Redesigning a minibinder against a clostridial lipoyl-binding domain protein

Our target is a lipoyl-binding domain-containing protein from Clostridia, with this sequence: MAEIITMPRLGSTMKEGTIIEWLKKEGDHIDEGEELFVVETSKLTNEVESEVEGFLLKILAEAADEDADETAAIPCQSPVCIIGEKDEDISDLLEQCK

And here is the 86-residue minibinder we start from: SELHKLVKNFSPELKYVAYRTIRFLRKLAKKGVKDYETVILTSKTGKEIIEGIKNLSKEDKRKLRNVLKKFPKYVSNLDLEVLFNQ

The site on the target combines strand residues, including Ile20, Glu21, Val38, Glu40 and Thr45 to Glu47, with the loop from Thr41 to Leu44 and an acidic loop around Glu66, Asp67 and Asp69. The binder lays its second helix across this surface, with Pro12 to Tyr19 over the strands and the first loop, and Arg23 to Lys30 reaching toward the acidic one. Its Ser1 and His4 meet the target's Glu21 and Glu47.

Nothing here is measured: the structures are predicted, and every outcome comes from comparing computed interfaces. Mutations are always in the binder, and each mutant is made from and compared with the best design so far, which we call the baseline.

Mutant 1. It would seem from the prediction that Tyr16Glu+Arg23Ile leaves affinity for the target far lower. In the baseline, the binder's Tyr16 rests against the target's Glu40, Lys43 and Leu44, while its Arg23 hydrogen-bonds to the backbone of target Ile20 and lies along Glu66. The mutant cannot be placed with confidence, so we have no new contacts to read. Plausibly an acid is unwelcome beside Glu40, and isoleucine cannot replace arginine's hydrogen bond. We keep the starting design.

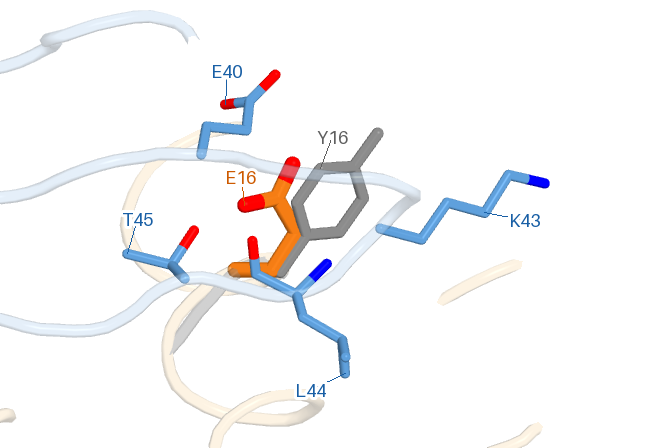
Tyr16Glu, laid onto the earlier design's pose near target Glu40, Lys43, Leu44 and Thr45, with the old side chain gray, the new one orange and the target's residues blue. Here and below, any dashes link polar atoms that lie close in one sampled model; the text goes by what most predictions agree on, which may be fewer bonds.

Mutant 2. Glu13Pro+Arg26Lys versus the baseline, in predicted binding: advantage to the baseline. Proline loses the contact Glu13 had with target Leu44, and Lys26 lies against target Glu66 without arginine's salt bridge. Next door, the binder's Pro12 lets go of target Leu44 and Asn46, and of its backbone hydrogen bond with Thr45. Binder Lys15 and Tyr16 do pick up hydrogen bonds, but I suspect that consecutive prolines unsettle the start of the helix.

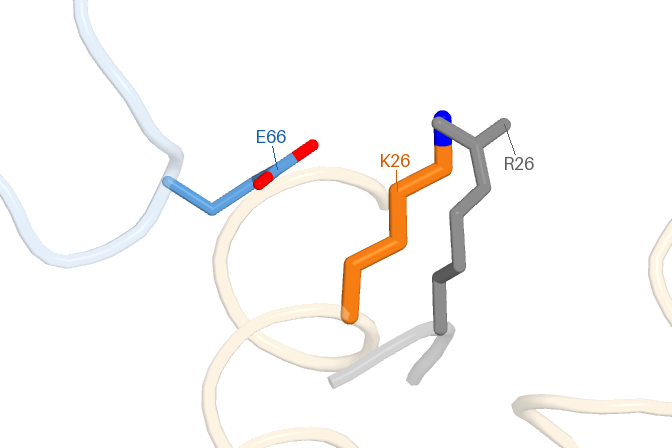
Arg26Lys, shown with target Glu66.

Mutant 3. Tyr16His+Tyr19Asp: a much worse binder, by prediction. Besides shrinking the ring at 16, we remove the binder's Tyr19, which covers target Ile20, Val38 and Thr45 and hydrogen-bonds to Glu21. No reliable pose emerges. Aspartate would put a short, charged group on a largely nonpolar patch beside a glutamate, a likely problem, though we cannot separate it from the histidine.

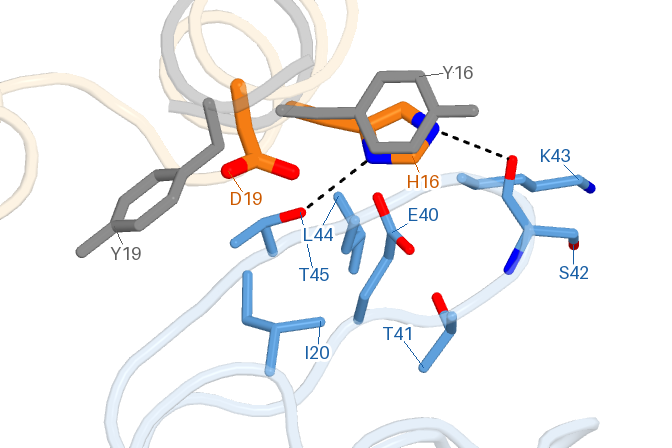
Tyr16His+Tyr19Asp, shown with target Ile20, Glu40 to Leu44, and Thr45.

Mutant 4. Tyr16Trp in the binder is expected to raise affinity for the target. Tryptophan keeps tyrosine's contacts with target Lys43 and Leu44, trades Glu40 for Ser42, and hydrogen-bonds to the backbone of Thr41. Nearby, the binder's Arg20 now forms a salt bridge with target Glu40, and its Lys15 a hydrogen bond with Asn46. The indole seems to suit this loop because it offers a broad face together with an NH donor. This is our new baseline.

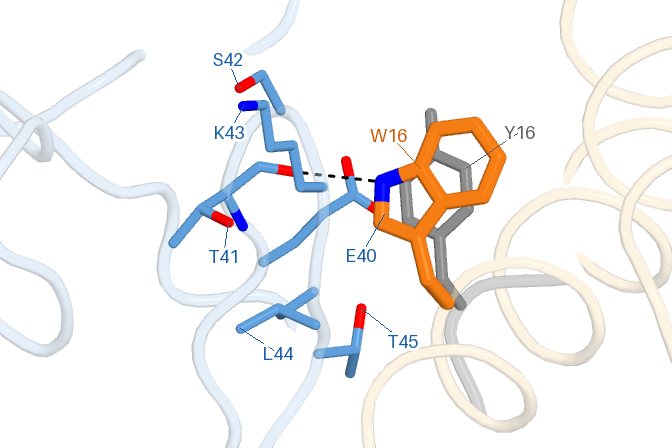
Tyr16Trp, shown with target Glu40, Thr41, Ser42, Lys43, Leu44 and Thr45.

Mutant 5. It would seem that Tyr19Val+Arg20Tyr leaves predicted affinity far lower. Again the binder has no dependable placement. Valine is nonpolar, but it probably lacks the reach to cover target Ile20, Val38 and Thr45, and it has no hydroxyl for Glu21. Tyrosine at 20, meanwhile, cannot keep the salt bridge to target Glu40. Either loss could matter.

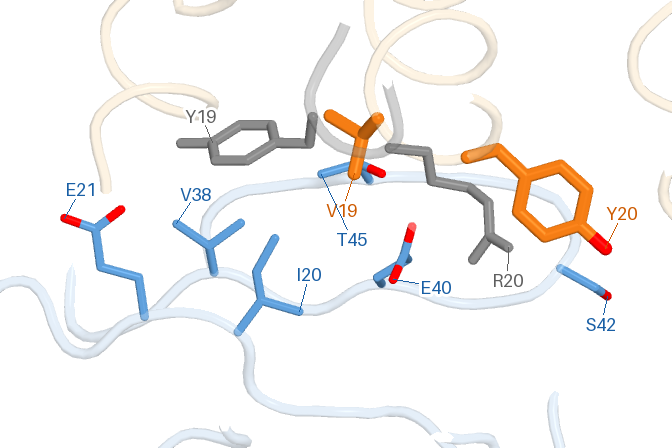
Tyr19Val+Arg20Tyr, shown with target Ile20, Glu21, Val38, Glu40, Ser42 and Thr45.

Mutant 6. Arg23Lys+Lys27Asp against the baseline, in modelled binding: the baseline comes out ahead. The binder's Arg23 sits against target Ile20 and Glu66, whereas lysine only grazes Glu66 and Ala68. Its Lys27 has a hydrogen bond to the backbone of target Ala68 and a salt bridge with Asp69; aspartate loses both and just brushes Glu66. So both positions loosen, and the new negative charge may be repelled by the acidic loop.

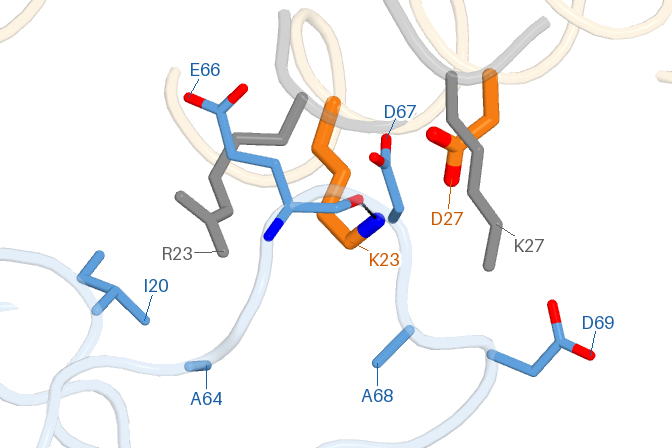
Arg23Lys+Lys27Asp, shown with target Ile20, Ala64, Glu66, Asp67, Ala68 and Asp69.

Mutant 7. Arg23His: a worse binder, as computed. This time position 23 changes alone. Histidine gives up arginine's contact with target Ile20 and hardly reaches Glu66. Taken with the lysine we just saw, this suggests that the position benefits from arginine's length and broad, charged tip.

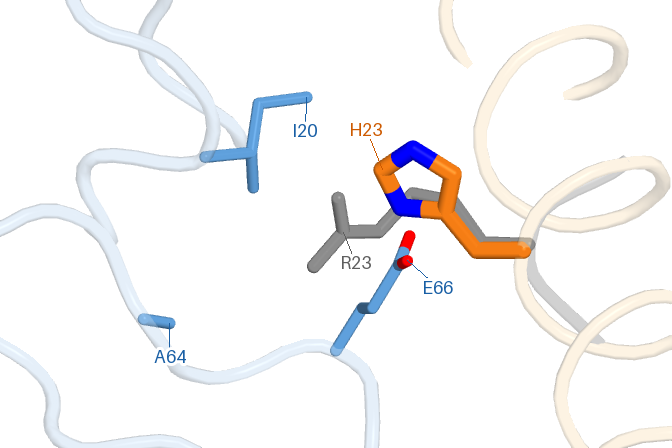
Arg23His, shown with target Ile20, Ala64 and Glu66.

Mutant 8. Arg26Lys+Lys73Glu in the binder is expected to raise affinity for the target. Lys26 stays against target Glu66 but loses the salt bridge, and position 73, in the binder's sixth helix, has no lasting target contact before or after. What we gain is indirect: binder Arg23 hydrogen-bonds to the backbone of target Ala64 and Asp65. The mutated residues' own contacts don't explain the improvement, and Arg26Lys also appeared in mutant 2, so I credit neither alone. Both go into the baseline.

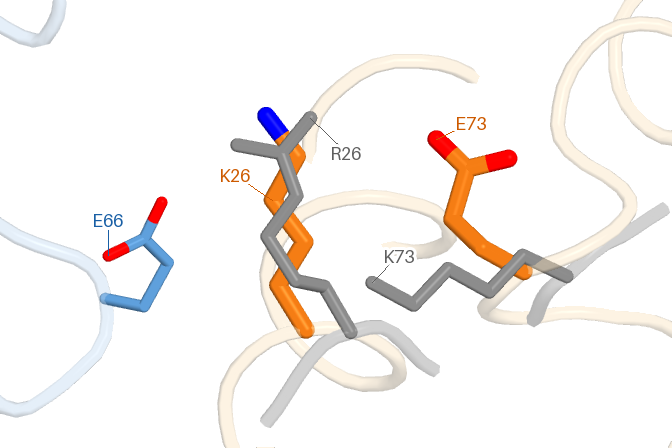
Arg26Lys+Lys73Glu, with target Glu66 drawn.

Mutant 9. It would seem from the modelling that Trp16Tyr+Lys26Arg leaves affinity lower. Both positions return to their starting residues. Arg26 regains its salt bridge with target Glu66, but Tyr16 lacks the hydrogen bond to the target's Thr41 backbone. The links from binder Lys15 to target Asn46 and from binder Arg20 to target Glu40 go too. These arrived with tryptophan, so the result agrees with mutant 4.

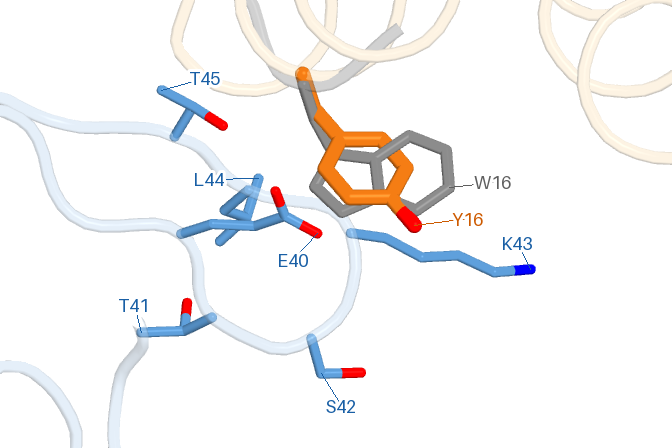
Trp16Tyr, shown with target Glu40, Thr41, Ser42, Lys43, Leu44 and Thr45.

Mutant 10. Glu13Asp versus the baseline, in predicted binding: advantage to the baseline. The charge is the same, and the side chain is one methylene shorter. Where glutamate leans on target Leu44, aspartate only skims Lys43 and Leu44, and binder Arg20 sits less closely against target Glu40. I infer that reach matters here, since proline also lost Leu44.

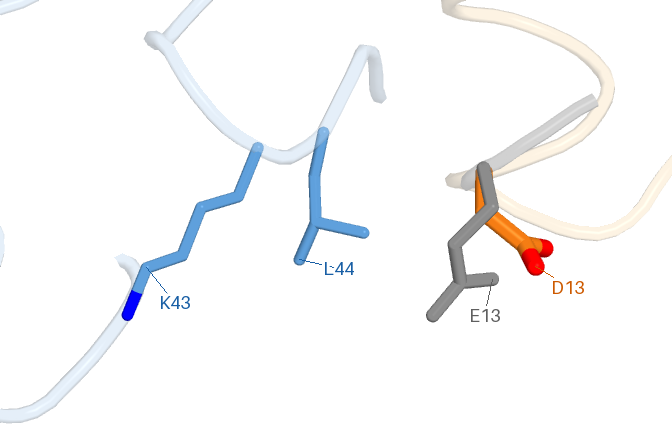
Glu13Asp, shown with target Lys43 and Leu44.

Mutant 11. Trp16Phe+Asn77Lys: a worse binder, in the prediction. Phenylalanine still lies against target Glu40, Ser42, Lys43 and Leu44, but has no donor for the Thr41 backbone. Binder Lys26 also slips off target Glu66. Position 77 makes no steady contact with either residue, so the loss of the indole is the likelier cause, although it is not isolated here.

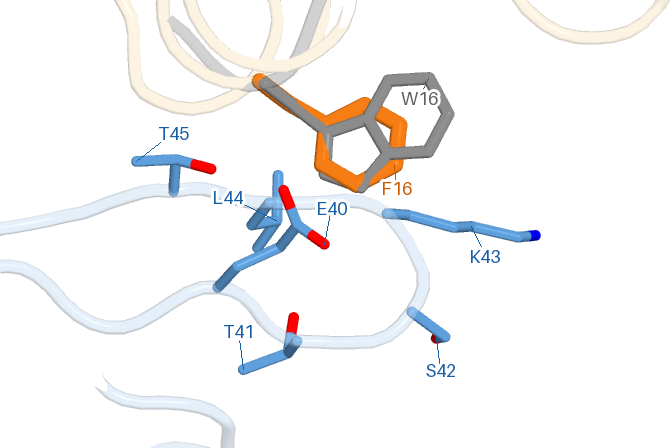
Trp16Phe, shown with target Glu40, Thr41, Ser42, Lys43, Leu44 and Thr45.

Mutant 12. Lys15Pro+Arg20Asn in the binder is expected to lower affinity sharply. In the baseline, binder Lys15 runs along target Thr45, hydrogen-bonds to Asn46 and pairs with Glu47, while binder Arg20 pairs with Glu40. The mutant's position on the target is uncertain. We have removed positive charges that faced acids, and proline may also distort the helix.

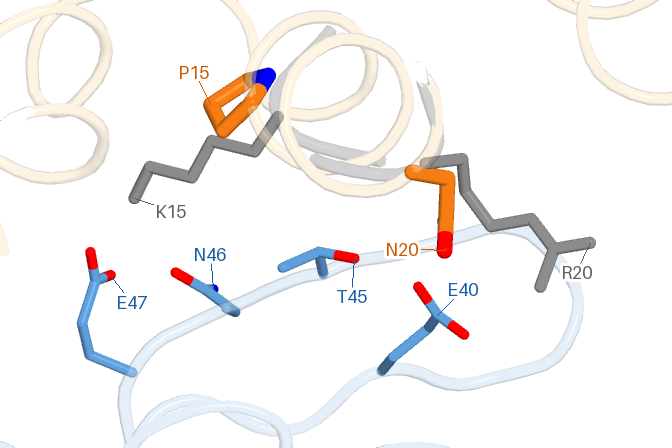
Lys15Pro+Arg20Asn, laid onto the earlier design's pose near target Glu40, Thr45, Asn46 and Glu47.

Mutant 13. It would seem that Tyr19Ile+Lys26His leaves computed affinity far lower. No trustworthy pose is found. Isoleucine, like valine, offers neither a ring for target Ile20, Val38 and Thr45 nor a hydroxyl for Glu21, and histidine puts a shorter, mostly neutral group opposite Glu66. Replacing Tyr19 has gone badly each time, but always alongside another mutation.

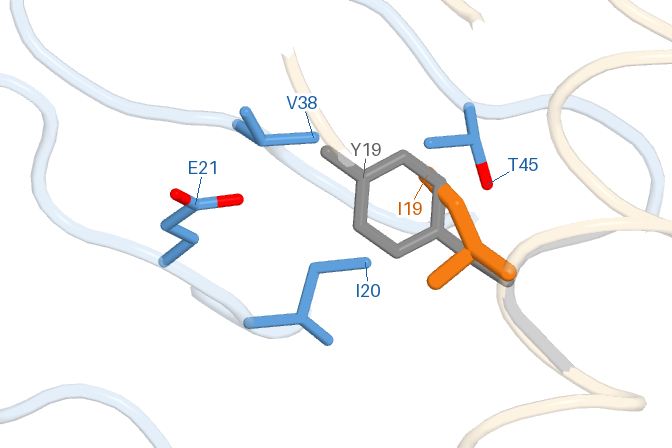
Tyr19Ile, laid onto the earlier design's pose near target Ile20, Glu21, Val38 and Thr45.

Mutant 14. Lys27Tyr+Ser76Asp against the baseline, in modelled binding: the mutant comes out ahead. Binder Lys27 by now simply touches target Glu66; tyrosine settles against Ala68 and Asp69 instead. The binder's arginines then change partners. Arg20 leaves target Glu40 for a salt bridge and a backbone hydrogen bond with Asp69, while Arg23 leaves target Ile20 and pairs with Glu40. Position 76 has no steady target contact, so the ring may be organizing the loop, though we cannot exclude a role for Asp76. We carry both forward.

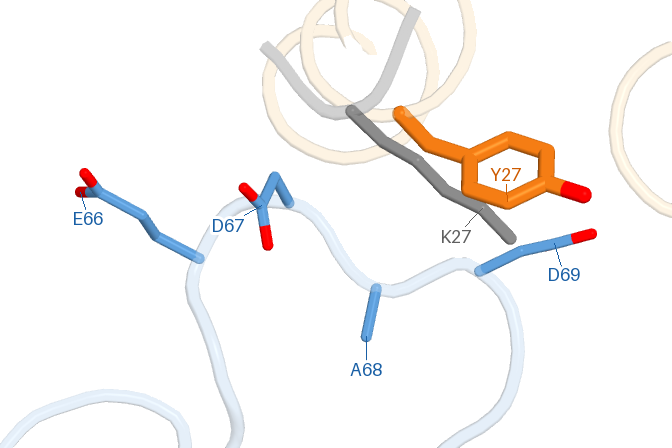
Lys27Tyr, shown with target Glu66, Asp67, Ala68 and Asp69.

Mutant 15. Lys8Gly+Arg20Met: a much worse binder, by prediction. Glycine, in the binder's first helix, removes a salt bridge with target Glu35. Methionine loses arginine's hold on target Asp69 and only just meets Glu40. The damage spreads, as binder Lys15, Trp16 and Arg23 lose their bonds to target Asn46, Thr41 and Glu40, respectively. New hydrogen bonds from binder His4 to target Glu35 and from Trp16 to Glu40 apparently cannot compensate.

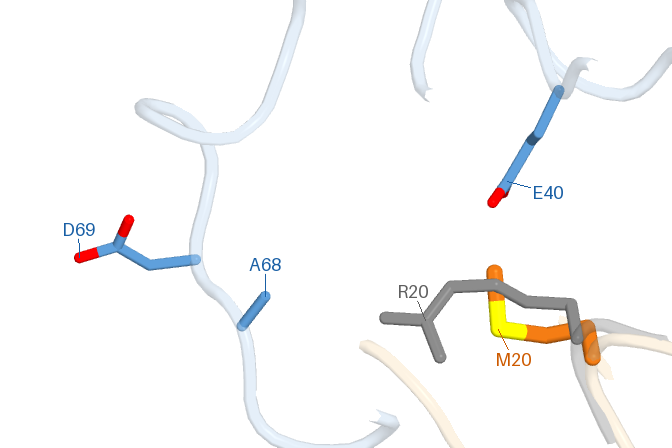
Arg20Met, shown with target Glu40, Ala68 and Asp69.

Mutant 16. Phe24Gln+Lys26Glu in the binder is expected to lower affinity greatly. Phe24 rests on target Asp69, and glutamine loses that contact. Lys26, which in this baseline lies along target Glu66 and Asp67 and forms a salt bridge with Glu66, becomes an acid close to that same glutamate. Binder Arg20 retreats from target Asp69 to Glu40, and binder Arg23 from Glu40 to Ile20. Repulsion and lost packing probably combine to undo the arrangement from mutant 14.

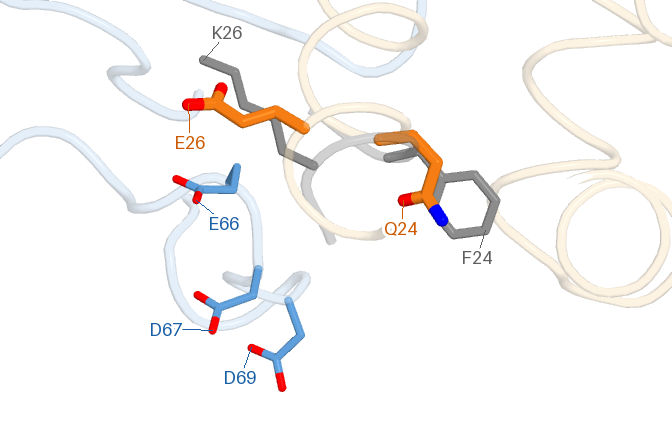
Phe24Gln+Lys26Glu, shown with target Glu66, Asp67 and Asp69.

So the best design is mutant 14, carrying Tyr16Trp+Arg26Lys+Lys27Tyr+Lys73Glu+Ser76Asp. It is predicted to bind far better than the start, with a confidently modelled interface.

Here is its sequence: SELHKLVKNFSPELKWVAYRTIRFLKYLAKKGVKDYETVILTSKTGKEIIEGIKNLSKEDKRKLRNVLKKFPEYVDNLDLEVLFNQ

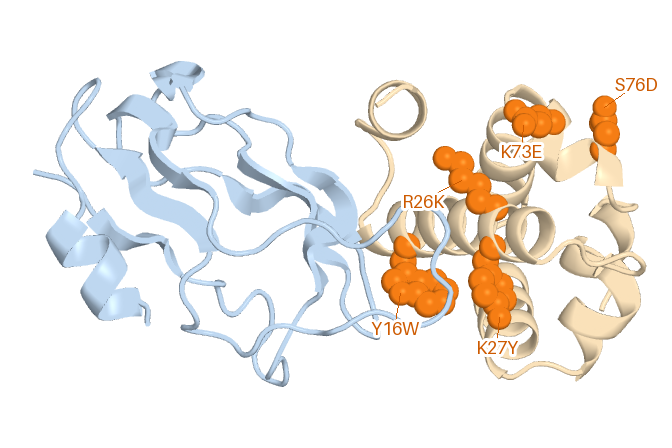
The whole final complex, with the target pale blue, the binder pale orange and the side chains that differ from the start as orange spheres.

What, then, does this target want? The predictions favor a helix with aromatic anchors flanked by long, positive side chains. At binder position 16 they favor tryptophan, which covers target Lys43 and Leu44 and bonds to the Thr41 backbone. At 19 they favor keeping tyrosine, over target Ile20, Val38 and Thr45 and bonded to Glu21. Binder Pro12 holds the target's strand at Thr45, with glutamate preferred to aspartate beside it at 13.

Around these, the favored design matches target acids with binder bases: Lys8 for Glu35, Lys15 for Glu47, Arg20 for Asp69, Arg23 for Glu40, Lys26 for Glu66 and Lys30 for Asp67. The acidic loop also accepts rings, with binder Phe24 and Tyr27 lying against it. The predictions argue against acids at binder positions 16, 19, 26 and 27, new prolines at 13 or 15, and shorter replacements for Tyr19, Arg20 or Arg23. Most of those warnings come from paired mutations; the cleanest evidence is for Trp16, Glu13 and Arg23.